Mutating a minibinder against a Lactobacillaceae cell division protein

A phenylalanine in a loop near the C terminus is the landmark of this site on the target, a cell division protein from Lactobacillaceae. Nearby lie a helix bearing leucine, proline and valine, some strand residues, and a more polar helix bearing a tyrosine. The binder is a 67-residue, three-helix miniprotein. All the structures and binding effects here come from prediction, with no bench measurement behind them.

Target sequence: MEIVRQGDLIWIDAEPHAGREQGGHNPQKGNIRRPMLVISTSQYYRNTGLIIGMPITHKKYSRIDILIPLEDPKSGINGSVITYQMQNFDFQARHGKIVGKVNHHFIQQILPIAVGAFGIDL

Starting binder: DEERKERIAERGRPLFRFVLGDPAKAAEFEREFRKLLERADSAQLDRIAAKLERYIEEARRGLRRRQ

Predicted starting complex, target first:
């Protein structure tokens, strides 16, 4: 069983974004896979099965002050961390897979910005 | 409404420590969280508090499943 650590880059199932889809009455509803940066620790994961992470997008947005660039050649993940979309997911239930890792300095840059996610309802 | 902001910050402190694992990182996160609370109006404080409680409850459920 893989142990998820702070700074890991993962692929994970995320809920569909489309707001017009009927909720729990769509039995063929597929999961969208998204790359995410994990900001929670291995102790959090070991004790709860959960990870807290932020999605990574290659789409361009006007809010570059909260979209922090990330490149990881090994995993091929390339884009910007959406710091205000902090999400708390069951890693195993959402079929998470670890594909890379960022360094300690990147995490230190991200954590103060991540506080903003509490002020944005996402 | 300084008392309410203080209560919200104190409520989050154990969660930040649990999630981040490192006392220095958790303390830095709390300092930034307090700055967010200082800028929040009453409706924003309600939403922040509700989101914080959701994270706390999710962590508790996760701990119960692991026992």
């Amino acid at each position: 069983m893989e142990i998820v650590r702070q700074g890991d880059l993962i692929w994970i199932d995320a809920e569909p974004h489309a707001g017009r889809e009927q909720g729990g009455h769509n039995p063929q509803k597929g999961n969208i896979r998204r790359p995410m940066l994990v900001i929670s620790t291995s102790q959090y994961y070991r004790n709860t099965g959960l990870i807290i992470g932020m999605p990574i997008t290659h789409k361009k947005y006007s809010r570059i002050d909260i979209l922090i660039p990330l490149e990881d050649p090994k995993s091929g993940i390339n884009g910007s961390v959406i710091t205000y979309q902090m999400q708390n997911f069951d890693f195993q239930a959402r079929h998470g897979k670890i594909v890379g890792k960022v360094n300690h300095h990147f995490i230190q840059q991200i954590l103060p910005i991540a506080v903003g996610a509490f002020g944005i309802d996402l | 409404d300084e008392e309410r902001k203080e209560r919200i910050a104190e409520r989050g402190r154990p969660l930040f420590r649990f999630v981040l694992g490192d006392p220095a990182k958790a303390a830095e996160f709390e300092r930034e969280f307090r700055k967010l609370l200082e800028r929040a109006d009453s409706a924003q404080l309600d939403r922040i508090a509700a989101k914080l409680e959701r994270y706390i409850e999710e962590a508790r459920r996760g701990l119960r499943r692991r026992q």

Every mutation is in the binder, and each mutant is made from and compared with the incumbent, the best design so far.

Once p.Lys25Gln is in the sequence, predicted affinity is higher, and this mutant becomes the incumbent. In helix 2, glutamine hydrogen-bonds to target Gln6 and rests against Leu111, just as lysine did. A neutral amide may suit that partly greasy spot better than a charge. Binder Arg17 and Phe18 also gain backbone hydrogen bonds to target Gln43, so the benefit need not be local.

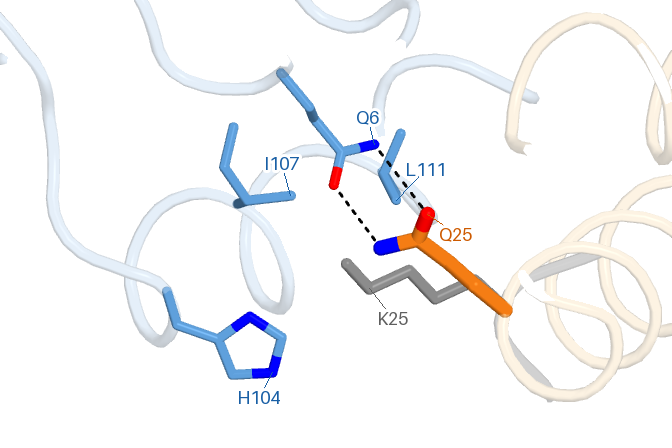
Close-up of p.Lys25Gln, with the old side chain gray, the new one orange, and target Gln6, His104, Ile107 and Leu111 blue. Here and below, any dashes link polar atoms that lie close in one sampled model; the description keeps to bonds found in a majority of the models.

A quick pass on p.Leu15Phe suggests that it helps modelled binding, and it is carried forward. The helix 1 leucine had no stable partner on the target, while phenylalanine just reaches target Ile52. Binder Phe29 also regains a contact with target Ala114. The ring may fill spare hydrophobic space, though so light a touch is a thin explanation.

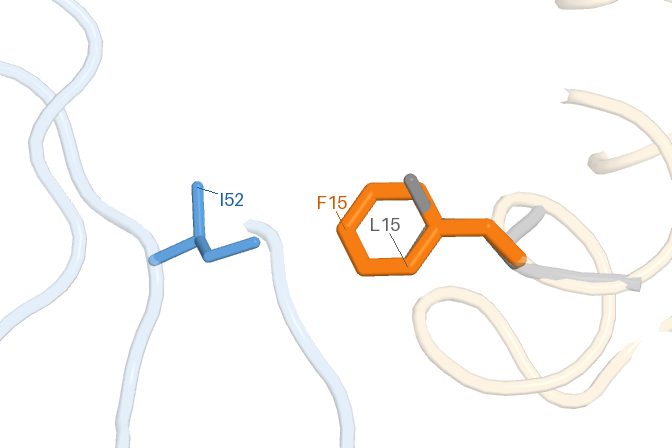
Position 15 in p.Leu15Phe, beside target Ile52.

Following p.Gly62Arg, predicted binding is essentially unaltered, so glycine stays. Glycine in helix 3 only grazed target Asn47 and Thr48, whereas arginine lies against Thr48 and Leu50 and forms a salt bridge with Asp90. However, binder Glu58 loses its hydrogen bond to target Asn88, and the gains and losses may cancel.

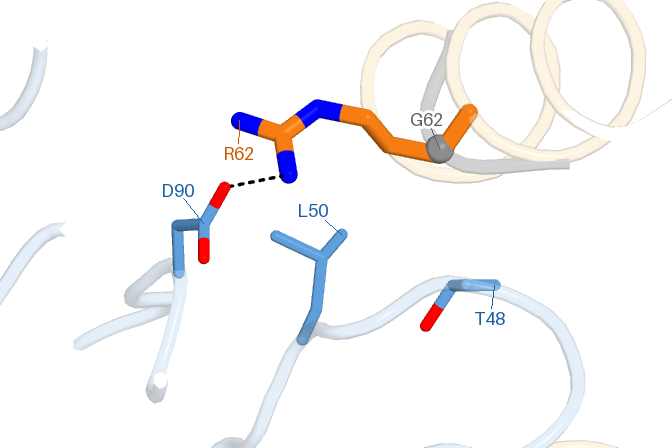
The p.Gly62Arg mutation with target Thr48, Leu50 and Asp90.

With p.Lys51Leu in place, expected affinity is lower. This helix 3 lysine lays its aliphatic stem on target Phe118, while its amine hydrogen-bonds to the Ala117 backbone and pairs with Asp121. Leucine keeps only the contact with the ring, which suggests that the charged tip matters.

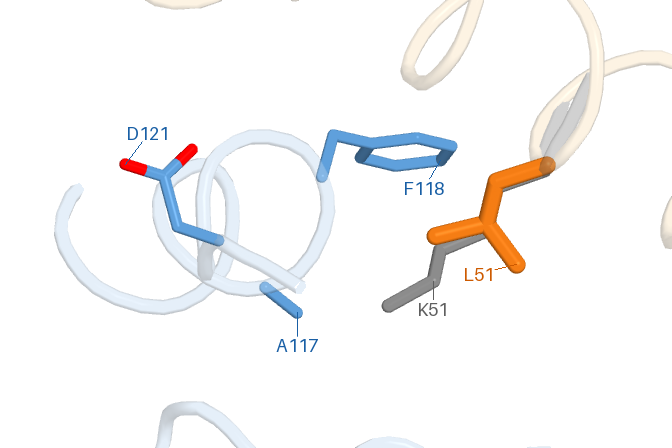
Target Ala117, Phe118 and Asp121 around p.Lys51Leu.

At first pass, p.Lys51Trp + p.Arg66Thr seems to hurt predicted binding badly. Tryptophan, like leucine, keeps target Phe118 but forfeits the lysine's polar bonds. Near the end of helix 3, threonine trades the arginine's packing on target Asn47 and Thr48 for a hydrogen bond to the Asn47 backbone. Binder Leu20, Phe29 and Leu52 also lose hydrophobic contacts. The damage cannot be apportioned between the mutations.

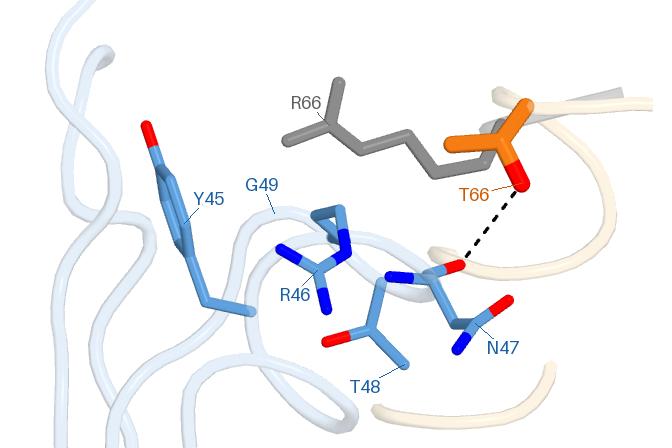
The p.Arg66Thr mutation beside target residues Tyr45 through Gly49.

Following p.Glu32Ile, computed binding is sharply reduced. Both side chains sit against target Pro112 and Val115, so the contacts do not explain the drop. Possibly this helix 2 position needs a flexible stem with a tip that can face water, which a branched hydrocarbon cannot offer.

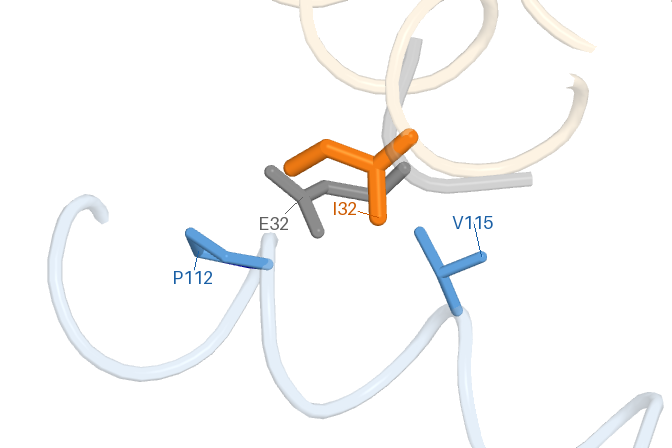
Position 32 in p.Glu32Ile, with target Pro112 and Val115.

Once p.Phe15Met is introduced, predicted affinity falls. Methionine settles against target Tyr44 instead of brushing Ile52. Since phenylalanine has outperformed both leucine and methionine, I infer that the rigid ring offers something beyond hydrophobicity.

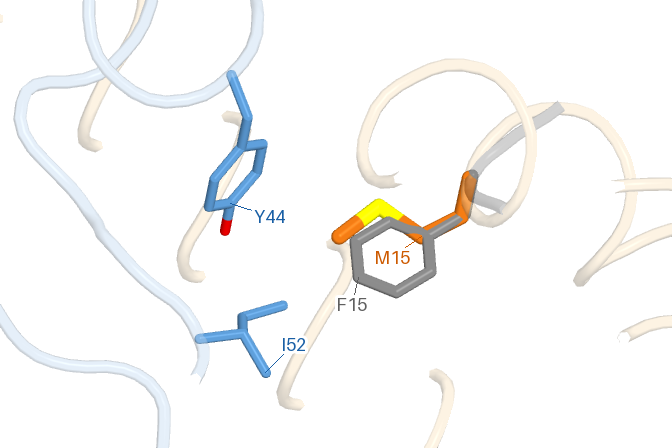
Target Tyr44 and Ile52 near p.Phe15Met.

A first look at p.Tyr55Phe suggests that it helps predicted binding, and it joins the incumbent. The helix 3 tyrosine hydrogen-bonded to the backbone of target Met86 and packed against Met86, Asn88 and Phe118. Phenylalanine loses that bond but keeps the packing, adds target Ile52 and Gln87, and makes a backbone hydrogen bond to Asn88. Binder Phe15 now sits properly on Ile52 too, although Leu20 and Phe29 shed contacts. Removing the hydroxyl probably lets the ring seat more snugly.

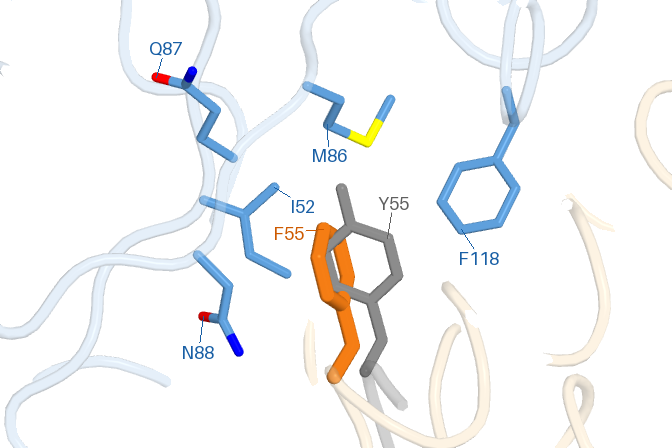
The p.Tyr55Phe mutation among target Ile52, Met86, Gln87, Asn88 and Phe118.

Following p.Leu20His, predicted binding is greatly reduced. In the incumbent, this helix 1 leucine only skims target Gln6, Ile39 and Thr41. With histidine, the complex cannot be modelled with confidence, so there are no new contacts to interpret.

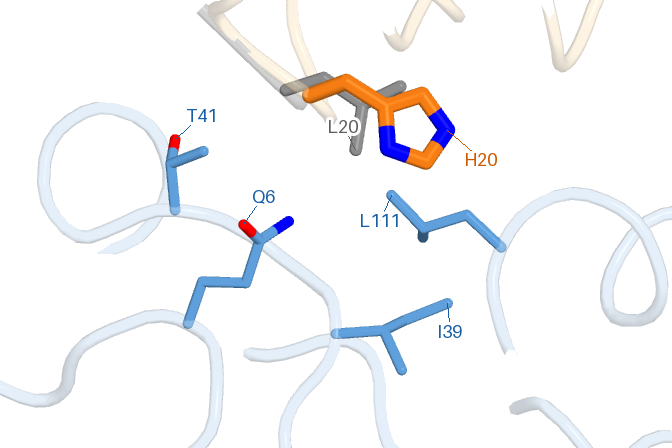
Position 20 in p.Leu20His, with target Gln6, Ile39, Thr41 and Leu111.

With p.Leu20Asn in the sequence, expected affinity is far lower, and again no reliable binding mode emerges. Asparagine is close to leucine in size, so polarity is the likelier problem in both mutants. Despite its light contacts, leucine may shield the neighbouring backbone hydrogen bonds between binder Val19 and target Thr41.

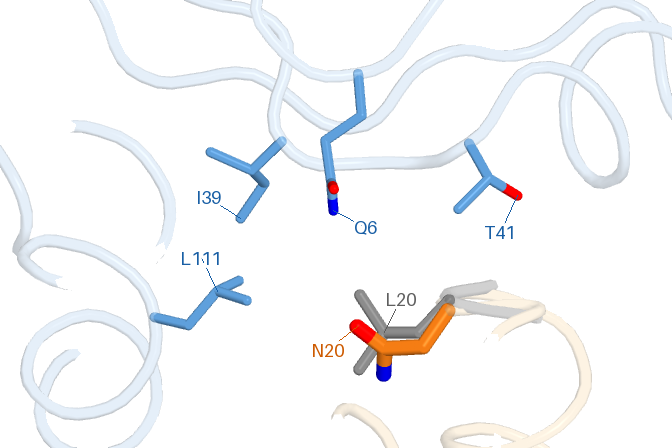
Target Gln6, Ile39, Thr41 and Leu111 around p.Leu20Asn.

On a quick pass, p.Val19Met + p.Phe33Trp seems neutral for modelled binding, and the incumbent stands. Methionine in helix 1 exchanges target Tyr44 for Ile39, while keeping Ser40, Ile52 and the backbone bonds to Thr41. Tryptophan in helix 2 covers target Val115 and Phe118 as phenylalanine did. The extra bulk appears tolerated, though opposing effects could be hidden in the pair.

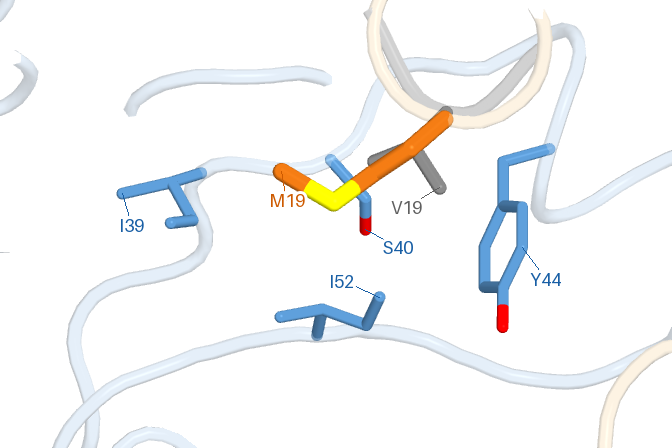
The p.Val19Met mutation with target Ile39, Ser40, Tyr44 and Ile52.

Following p.Phe29Leu, predicted binding is about the same, and phenylalanine is retained. The helix 2 ring rested on target Val115, and leucine adds Leu111 and Pro112, while helix 1 gains some contacts and loses others. This nonpolar patch apparently does not require an aromatic partner.

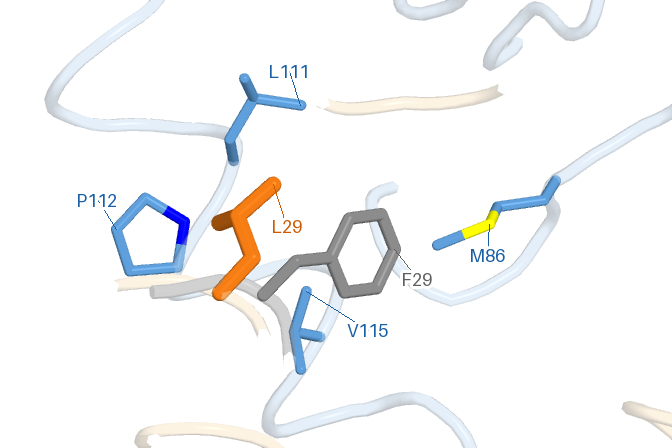
Position 29 in p.Phe29Leu, with target Met86, Leu111, Pro112 and Val115.

Once p.Glu28Lys is in, computed affinity is roughly unchanged, so glutamate stays. Glutamate hardly reaches target Pro112, and lysine hardly reaches Gln108. Tolerance of a charge reversal suggests that this helix 2 position faces mostly solvent.

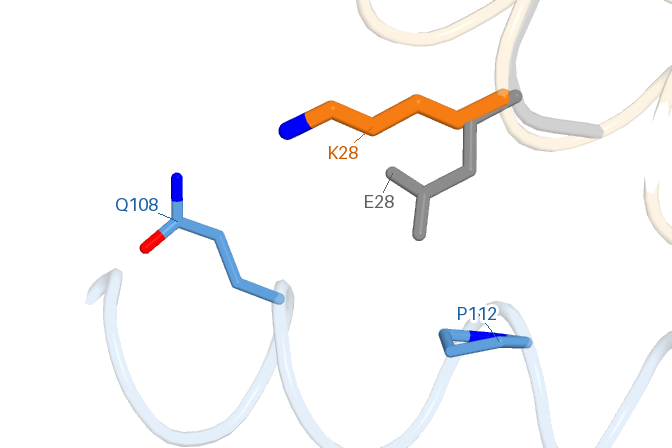
Target Gln108 and Pro112 near p.Glu28Lys.

A quick look at p.Glu28Gln + p.Ile48Tyr suggests that it hurts predicted binding. Glutamine brushes target Pro112 as glutamate did, and tyrosine in helix 3 meets Phe118 and Gly119 as isoleucine did. Contacts are even gained elsewhere, so they do not account for the decline, and neither mutation can be singled out.

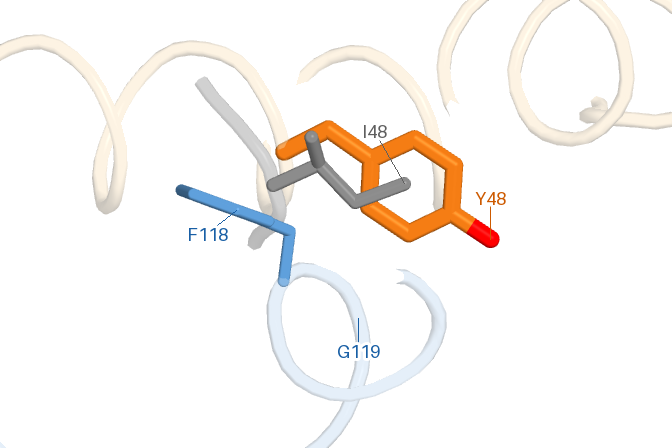
The p.Ile48Tyr mutation beside target Phe118 and Gly119.

Following p.Phe29His, modelled binding is reduced. Histidine keeps target Val115 and adds Leu111, but binder Gln25 loses its hydrogen bond to target Gln6 and Phe18 loses its hold on Gln43 and Asn47. Given that leucine was tolerated, the likely cost is putting a polar ring against a hydrophobic patch.

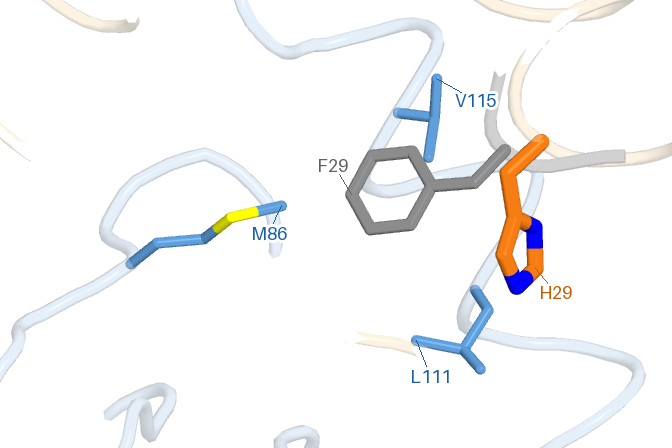
Position 29 in p.Phe29His, with target Met86, Leu111 and Val115.

With p.Leu36Trp in place, predicted affinity is lower. The helix 2 leucine lay against target Phe118, whereas tryptophan lies over Gly116 and Gly119, and binder Phe55 loses its backbone bond to target Asn88. The indole may be too bulky so close to the target's backbone.

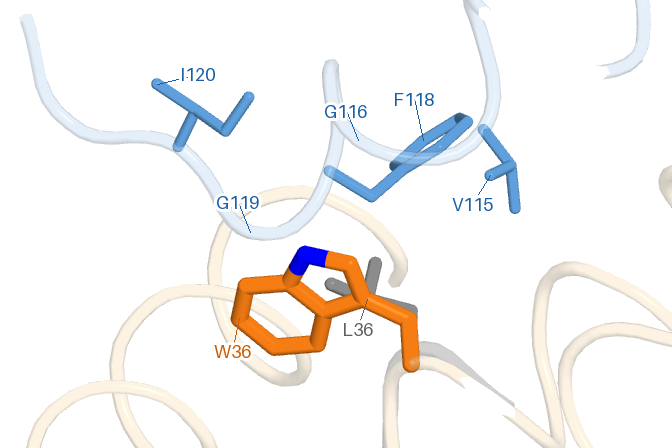
Target Val115, Gly116, Phe118, Gly119 and Ile120 around p.Leu36Trp.

At first pass, p.Leu63His seems to hurt computed binding. Histidine replaces this helix 3 leucine's packing on target Asn47 and Thr48 with a hydrogen bond to the Asn47 backbone. The bond from binder Phe55 to target Asn88 disappears here too. An exposed hydrogen bond competes with water and may not repay those losses.

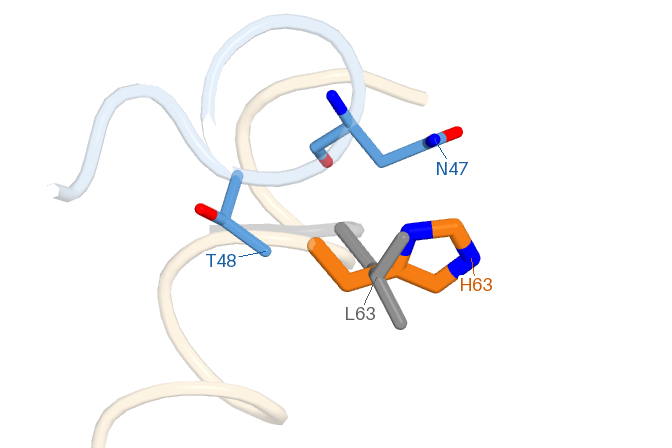
The p.Leu63His mutation with target Asn47 and Thr48.

Following p.Glu28Tyr, predicted binding is reduced. Tyrosine stacks against target Pro112, which glutamate only grazed, but binder Phe15 and Phe55 both leave target Ile52, and Phe55 also leaves Gln87. A new contact at the rim may be shifting the binder at the expense of the centre.

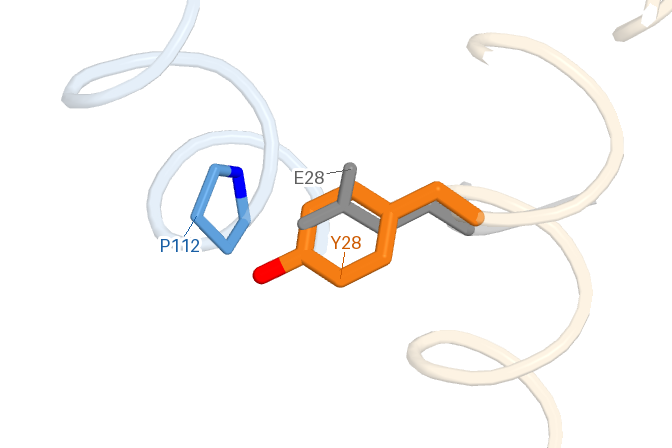
Target Pro112 beside p.Glu28Tyr.

Once p.Leu36Ser + p.Leu63Glu is in the sequence, predicted affinity is higher, and both mutations are kept. Serine gives up target Phe118 and only skims Val115 and Gly116, while glutamate loosens the contact with Asn47 and Thr48. Binder Arg47 gains a hydrogen bond to the target Gly119 backbone, and binder Phe33 leaves Phe118. Thinner packing does not readily explain the gain. Shedding exposed hydrophobic surface might, but histidine at 63 fared worse, so polarity alone is no answer, and neither mutation was tested separately.

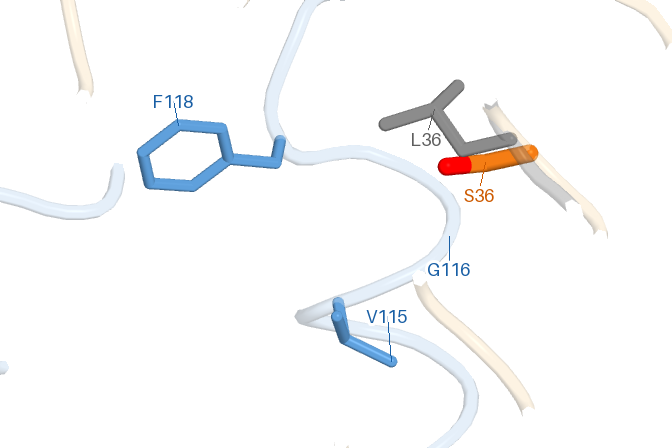
The p.Leu36Ser mutation near target Val115, Gly116 and Phe118.

The best design overall carries p.Leu15Phe + p.Lys25Gln + p.Leu36Ser + p.Tyr55Phe + p.Leu63Glu. It is predicted to bind far better than the starting design, with a confidently modelled interface.

Final binder: DEERKERIAERGRPFFRFVLGDPAQAAEFEREFRKSLERADSAQLDRIAAKLERFIEEARRGERRRQ

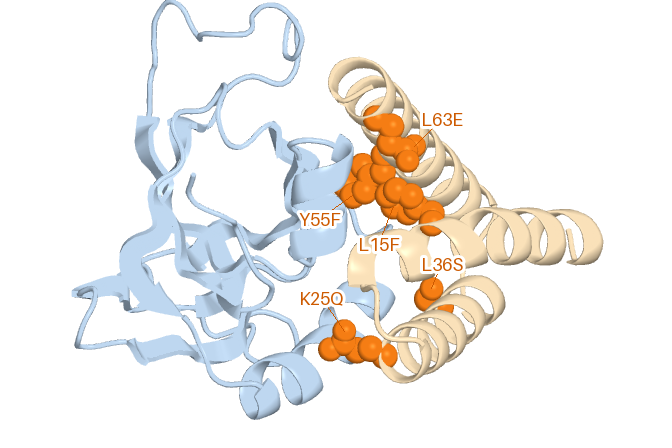
The whole final complex, with the target pale blue, the binder pale orange, and side chains that differ from the start as orange spheres.

For this target, the predictions favor a hydrophobic centre, with binder Phe55 spanning target Ile52, Met86 and Phe118, and Phe15 against Tyr44 and Ile52. Binder Phe18 and Val19 add packing and backbone hydrogen bonds along the target stretch from Ser40 to Thr48, and Leu20 should stay nonpolar. Target Leu111 and Val115 suit phenylalanine or leucine at binder position 29, flanked by Gln25 and Glu32. Beside target Phe118, the preferred design keeps Ile48 and Lys51, the latter supplying both a nonpolar stem and an amine for the target's backbone. It also retains binder Glu58 and Arg65, which pair with target Asn88 and Asp90.

At the rim, the predictions favor Ser36 together with Glu63, and accept either charge at 28. They argue against polar residues at 20, histidine at 29 or 63, methionine at 15, isoleucine at 32, hydrophobic replacements for Lys51, and large aromatics at 28 or 36, even where these make new contacts.